The site on this bacterial Clp ATPase C-terminal domain-containing protein posed a problem of mixed chemistry. Helices lay beside strands, and nonpolar side chains were interspersed with charged ones, so a binder had to cover oily surface without stranding polar groups.

Target sequence: MLKEQLREIGKIQVSMLAKRLEDKNMDLALSDAALDFLAEVGYDPVYGARPLKRAIQKELETKIAKAILRGEFHNGDTIFVDVELERLSFKKAG

Starting nanobody (VHH): QVQLVESGGGLVQPGGSLRLSCAASGFTFSDYSMNWYRQVPGQGLEWVTSIDIDGTTYYADSVKGRFTVSRDNPKSTVSLQMNSLKPEDTGVYYCMALSEGKFLVFHWGQGTQVTVSS

Predicted starting complex, target first:
């Protein structure tokens, strides 16, 4: 499966997470590098793009949910997702 | 405040037509690609069509030749003309705006119901 195909699948999956966050009055902004990171960790030459949905759940959805519970994000915030030191970072200021 | 408001949904017979509209405010509309998704009963969210900032259009195979997407940047609207509707087109249709600058930014509408039933 080509990298570009994984990126497009990743955009669709991340947009669904963004929709759920909008229901909670939060916005999601994802860097191009973060999309590449998710495509890389979610690629498997045997299983293709199947692990990508799981990777997005683990690396984005669960981590954002925990950050909200810790009070790091509130209503009206935009959650900026980028890559720092080979990990996803989550910040609210641009 | 960012807002996307879909309209034009309704009940239609198979073979009929509907035109959906999505009105945008609170962001620079011309910088966003506009996308239509649908939530089909018993299934997940499905991409339907996209129109890029330069006006290039893309369609899912299941709607190609039947659906036409267009945008009107001065009015900040995107429209979806749906012809030759089938019962499998039934669902809630969502408009989604995507900006692909340094960050991918997503904005979603609240949806409009389309029901195709004999």
């Amino acid at each position: 499966m080509l990298k570009e195909q994984l990126r497009e699948i990743g955009k669709i999956q991340v947009s669904m997470l963004a929709k759920r966050l909008e229901d909670k009055n939060m916005d999601l902004a994802l860097s191009d590098a973060a999309l590449d990171f998710l495509a890389e960790v979610g690629y498997d030459p045997v299983y293709g793009a199947r692990p990508l949905k799981r990777a997005i759940q683990k690396e984005l959805e669960t981590k954002i949910a925990k950050a909200i519970l810790r009070g790091e994000f509130h209503n009206g915030d935009t959650i900026f997702v980028d890559v720092e030191l080979e990990r996803l970072s989550f910040k609210k200021a641009g | 405040q960012v807002q996307l408001v879909e309209s034009g949904g309704g009940l239609v017979q198979p073979g009929g037509s509907l035109r959906l509209s999505c009105a945008a405010s609170g962001f620079t509309f011309s910088d966003y690609s506009m996308n239509w998704y649908r939530q089909v009963p018993g299934q997940g969210l499905e991409w339907v069509t996209s129109i890029d900032i330069d006006g290039t259009t893309y369609y899912a195979d299941s709607v190609k030749g039947r659906f036409t997407v267009s945008r009107d940047n001065p009015k900040s609207t995107v429209s979806l003309q749906m012809n030759s509707l089938k019962p499998e087109d039934t669902g809630v249709y969502y408009c989604m705006a995507l900006s692909e600058g340094k960050f991918l930014v997503f904005h979603w509408g609240q949806g409009t119901q389309v029901t195709v039933s004999s």

Residues were numbered sequentially along each chain, not by an antibody scheme. All structures and outcomes here came from computation, and none from an assay.

At the start, the binder's CDR3 loop met the target through Glu100, Phe103, Leu104 and Phe106, while its framework residues Leu45, Tyr94 and Trp108 lay against a target helix. A script chose the edits, all on the binder.

## Design 1: Lys102 and Phe103

Computationally, the binder carrying arginine in place of Lys102 and valine in place of Phe103 bound favorably compared with the start. Lys102 had only grazed the target, whereas Arg102 formed a backbone-to-backbone hydrogen bond with target Asp32. Valine gave up the ring's contacts with target Ala29, Leu30 and Ser31, keeping Phe80.

Elsewhere, binder Tyr37 engaged target Ile12, Ser15 and Met16, and binder Trp108 lost a backbone hydrogen bond to target Glu22. Neither edit could be credited alone, and both entered the running best.

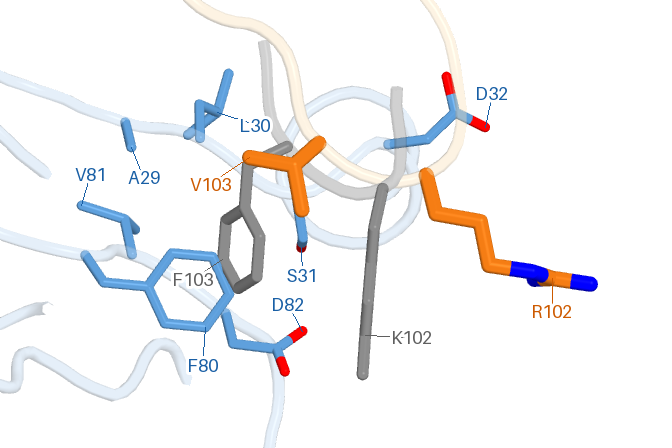
Arginine in place of Lys102 and valine in place of Phe103 near target Ala29 to Asp32 and Phe80, with old side chains gray, new ones orange and target residues blue. The close-ups each come from a single predicted structure, whose polar contacts are dashed; some don't hold up in repeat predictions, and the text doesn't count them.

## Design 2: Val103 and Phe106

Aspartate in place of Val103 and tryptophan in place of Phe106 were predicted to render the binder far less potent at binding than the running best. Val103 had touched target Phe80, and Phe106 had rested on target Val14, Ser15 and Ala18. The variant could not be placed reliably, and either the added charge or the larger ring might have been responsible.

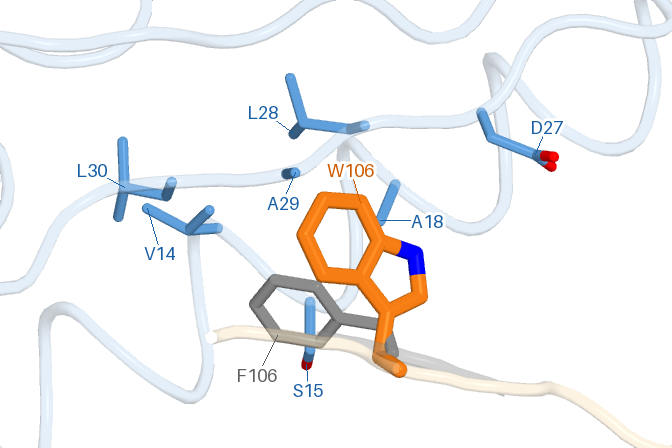
Tryptophan in place of Phe106, overlaid on the earlier pose, with target Val14, Ser15 and Ala18.

## Design 3: Phe106

Of the running best and the variant with methionine in place of Phe106, the better predicted binder was by far the running best. No dependable binding geometry emerged. Methionine is also nonpolar, so the helical patch probably required the shape of the phenyl ring as well as its hydrophobicity.

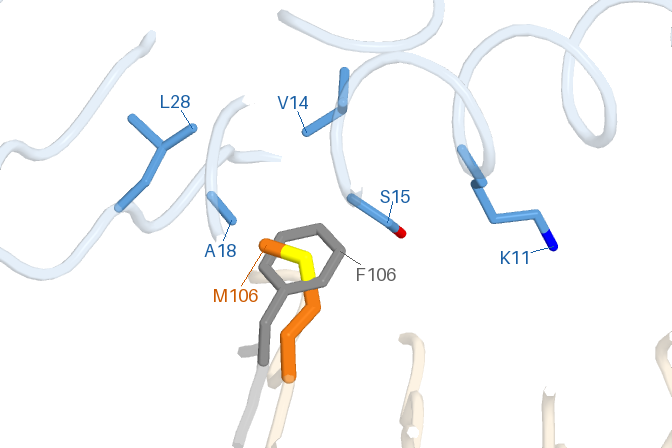
Methionine in place of Phe106, with target Val14, Ser15 and Ala18.

## Design 4: Leu98

Computationally, the binder carrying asparagine in place of Leu98 bound comparably to the running best. Leucine had merely brushed target Lys11 and asparagine made no lasting contact, so there was apparently little to lose. Leu98 stayed.

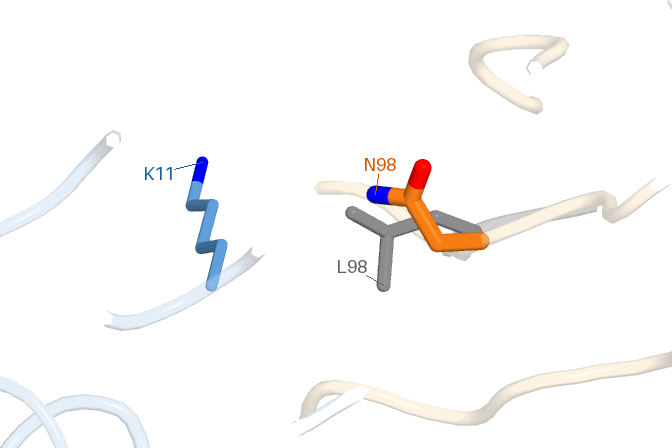
Asparagine in place of Leu98, with target Lys11.

## Design 5: Ser99 and Val103

Tyrosine in place of both Ser99 and Val103 was predicted to render the binder more potent at binding, and both edits were kept. Tyr103 spread beyond valine's contact with target Phe80 to cover Ala29, Leu30 and Ser31, and hydrogen-bonded to target Asp82. Position 99 made no steady contact before or after, making the ring at 103 the likelier, though unproven, cause.

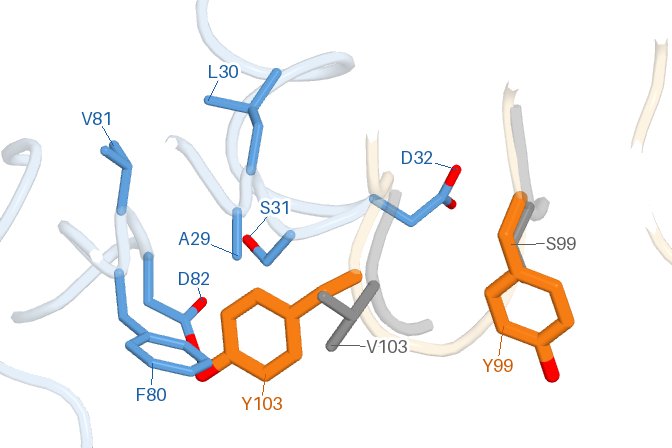
Tyrosine in place of Ser99 and Val103, with target Ala29 to Asp32, Phe80 and Asp82.

## Design 6: Tyr58

Of the running best and the variant with asparagine in place of Tyr58, the better predicted binder was the variant, which was carried forward. Neither residue at this CDR2 position held a target contact, so the contacts left the gain unexplained.

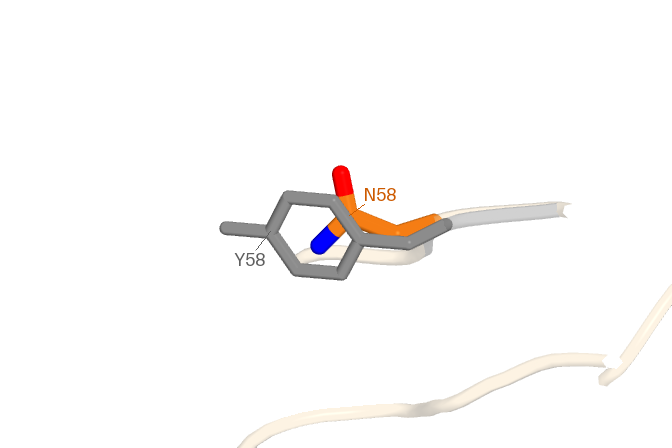
Asparagine in place of Tyr58, with no target residue near enough to draw.

## Design 7: Glu100 and Tyr103

Computationally, the binder carrying aspartate in place of Glu100 and asparagine in place of Tyr103 bound very unfavorably compared with the running best. Glu100 had formed a salt bridge with target Lys11, and Tyr103 had covered the target's strands. The variant's placement was uncertain, and shortening either side chain could have contributed.

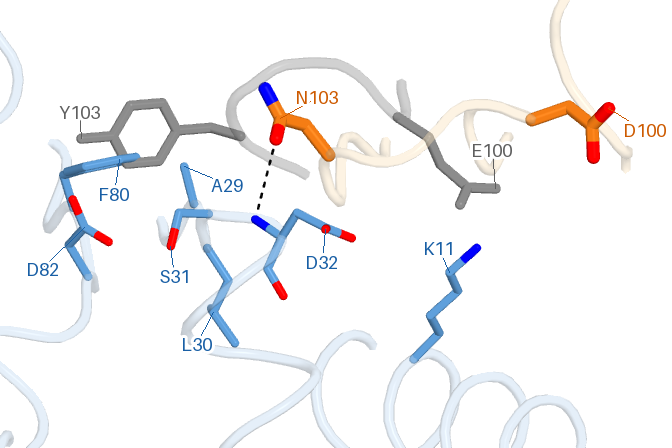
Aspartate in place of Glu100 and asparagine in place of Tyr103, with target Lys11, Ala29 to Asp32 and Phe80.

## Design 8: Glu100

Aspartate in place of Glu100, alone, was predicted to render the binder less potent at binding. It kept the salt bridge to target Lys11 and added one to Arg7, while binder Leu98 and Leu104 gained packing. However, its carboxylate lay near target Glu8 and Asp32, whose repulsion plausibly outweighed those gains. The steeper fall in design 7 suggested that Asn103 had done further harm.

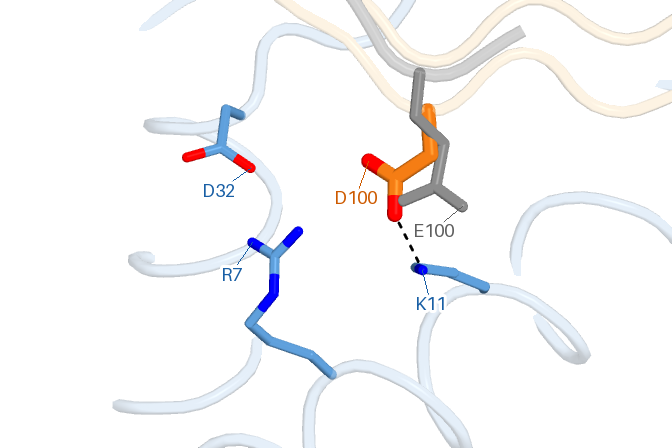
Aspartate in place of Glu100, with target Arg7, Lys11 and Asp32.

## Design 9: Tyr103 and Leu104

Of the running best and the variant with phenylalanine in place of Tyr103 and methionine in place of Leu104, neither was the better predicted binder. Phenylalanine kept the ring's packing and also reached target Asp82 and Gly94. Methionine preserved leucine's contacts with target Lys11 and Leu35 and its backbone hydrogen bond to Leu30, adding packing there. The extra contacts brought no evident benefit, and neither edit was kept.

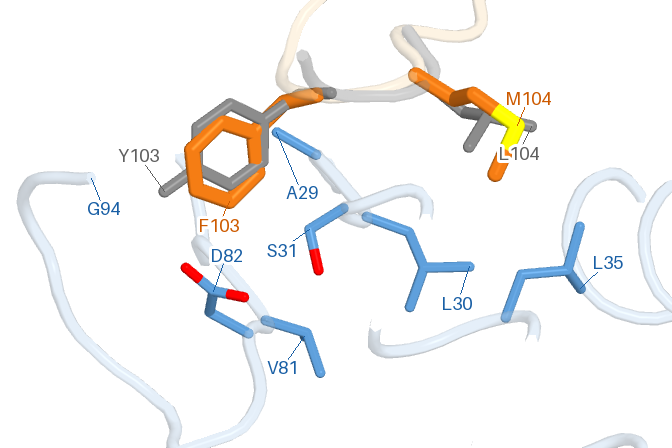
Phenylalanine in place of Tyr103 and methionine in place of Leu104, with target Leu30, Leu35, Asp82 and Gly94.

## Design 10: Glu100

Computationally, the binder carrying glutamine in place of Glu100 bound unfavorably compared with the running best. The salt bridge and packing against target Lys11 gave way to a hydrogen bond. Since the two side chains are nearly equal in size, the missing charge was the probable cause.

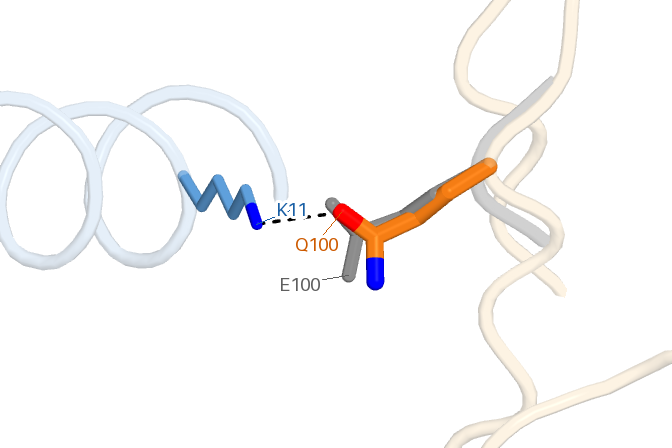
Glutamine in place of Glu100, with target Lys11.

## Design 11: Gly101

Histidine in place of Gly101 was predicted to render the binder less potent at binding. Both residues only skimmed target Asp32, so the contacts offered no explanation. Glycine may have allowed a loop conformation that a side chain would strain.

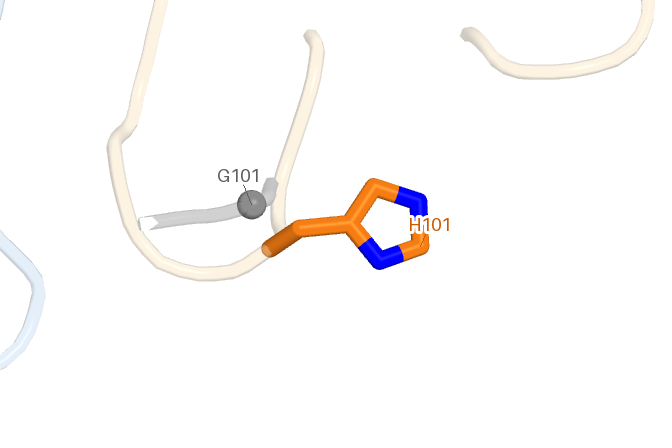
Histidine in place of Gly101, with no target residue near enough to draw.

## Design 12: Leu98 and Phe106

Of the running best and the variant with phenylalanine in place of Leu98 and isoleucine in place of Phe106, the running best was much the better predicted binder. The modelled complex was unreliable. Earlier designs pointed to the loss of the ring against the target helix, although added bulk at 98 could not be excluded.

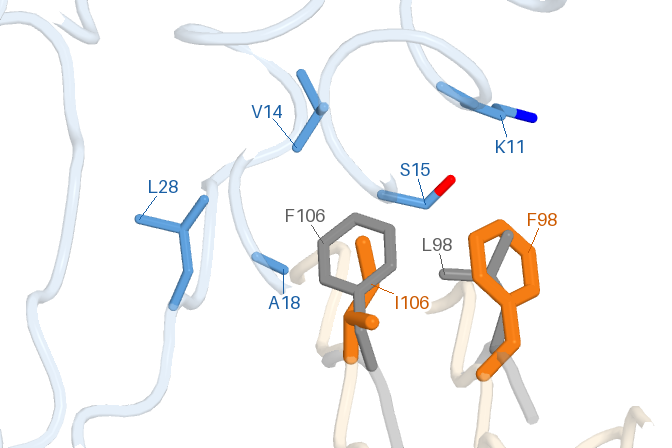
Phenylalanine in place of Leu98 and isoleucine in place of Phe106, with target Lys11, Val14, Ser15 and Ala18.

## Design 13: Tyr103

Computationally, the binder carrying lysine in place of Tyr103 bound far less favorably than the running best and found no convincing position. A flexible, charged chain was presumably a poor substitute for a ring lying across target Ala29, Leu30, Ser31 and Phe80.

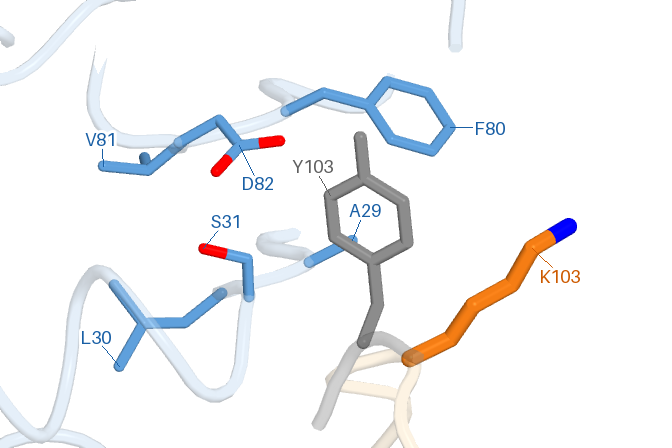
Lysine in place of Tyr103, overlaid on the earlier pose, with target Ala29 to Ser31 and Phe80.

## Design 14: Gly101 and Tyr103

Leucine in place of Gly101 and phenylalanine in place of Tyr103 were predicted to render the binder far less potent at binding. No trustworthy contacts could be read. Phenylalanine had been tolerated in design 9, whereas replacing the glycine had already proved costly, so leucine was the likelier cause.

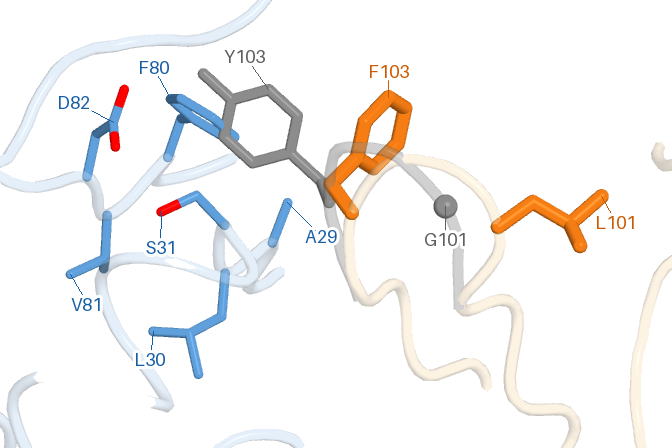
Leucine in place of Gly101 and phenylalanine in place of Tyr103, with target Ala29 to Ser31 and Phe80.

## Design 15: Asp54 and Arg102

Of the running best and the variant with tyrosine in place of Asp54 and glutamate in place of Arg102, the better predicted binder by a wide margin was the running best. Position 102 traded its backbone hydrogen bond with target Asp32 for packing and a salt bridge with target Lys58, and binder Leu45 left target Lys19, suggesting a shifted binder. Position 54 made no steady contact in either form.

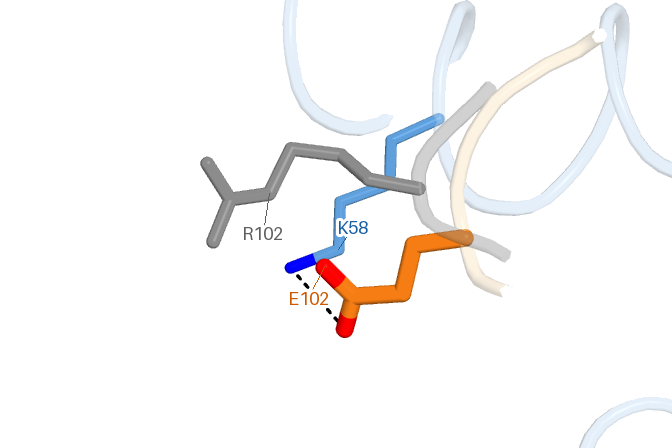
Glutamate in place of Arg102, with target Lys58 and the old binder overlaid on the new pose.

## Design 16: Asp54

Computationally, the binder carrying only tyrosine in place of Asp54 bound favorably compared with the running best, and succeeded it. This CDR2 position still had no stable target contact to explain the gain. The result did trace the loss in design 15 to Glu102, which was perhaps repelled by target Asp32 and Asp82.

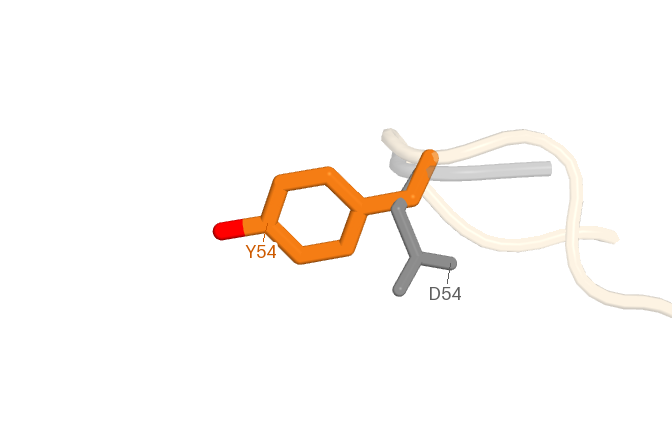
Tyrosine in place of Asp54, with no target residue near enough to draw.

## Design 17: Leu104

Valine in place of Leu104 was predicted to render the binder far less potent at binding. The backbone hydrogen bond to target Leu30 survived, but packing against target Lys11 did not. Binder Tyr37 lost its hydrogen bond to target Ser15, while binder Leu45 and Trp47 parted from target Lys19 and Ile12, respectively. The shorter, β-branched side chain may have altered how the whole binder sat.

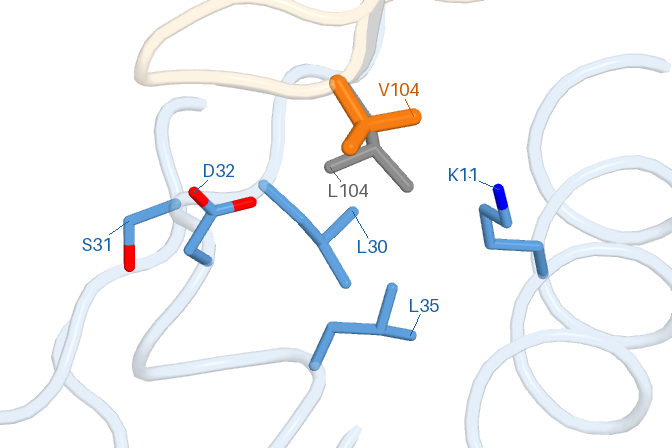
Valine in place of Leu104, with target Lys11, Leu30 and Leu35.

## What the predictions favored

Design 16 was the overall best, with a confidently modelled interface and far better predicted binding than the start. It carried Tyr54, Asn58, Tyr99, Arg102 and Tyr103.

Final sequence: QVQLVESGGGLVQPGGSLRLSCAASGFTFSDYSMNWYRQVPGQGLEWVTSIDIYGTTNYADSVKGRFTVSRDNPKSTVSLQMNSLKPEDTGVYYCMALYEGRYLVFHWGQGTQVTVSS

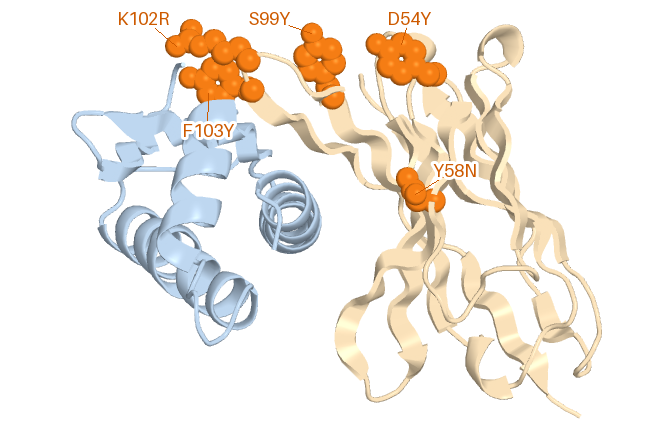
The final complex, with the target pale blue, the binder pale orange and side chains that differ from the start as orange spheres.

The predictions favored a CDR3 whose backbone paired with target Leu30 and Asp32, while binder Tyr37, Leu45, Trp47, Tyr94 and Trp108 held the neighboring helix. For packing, they favored phenylalanine at binder position 106, an aromatic ring at 103 and a long nonpolar side chain at 104. Among charges, they preferred glutamate at 100 opposite target Lys11 and arginine at 102, which ultimately formed a salt bridge with target Asp82. Binder Tyr54 and Asn58 helped for reasons the contacts did not reveal.

They disfavored a shorter or neutral side chain at 100, bulk at 101, an acid at 102, a charged or small polar residue at 103, valine at 104 and every tested replacement for Phe106.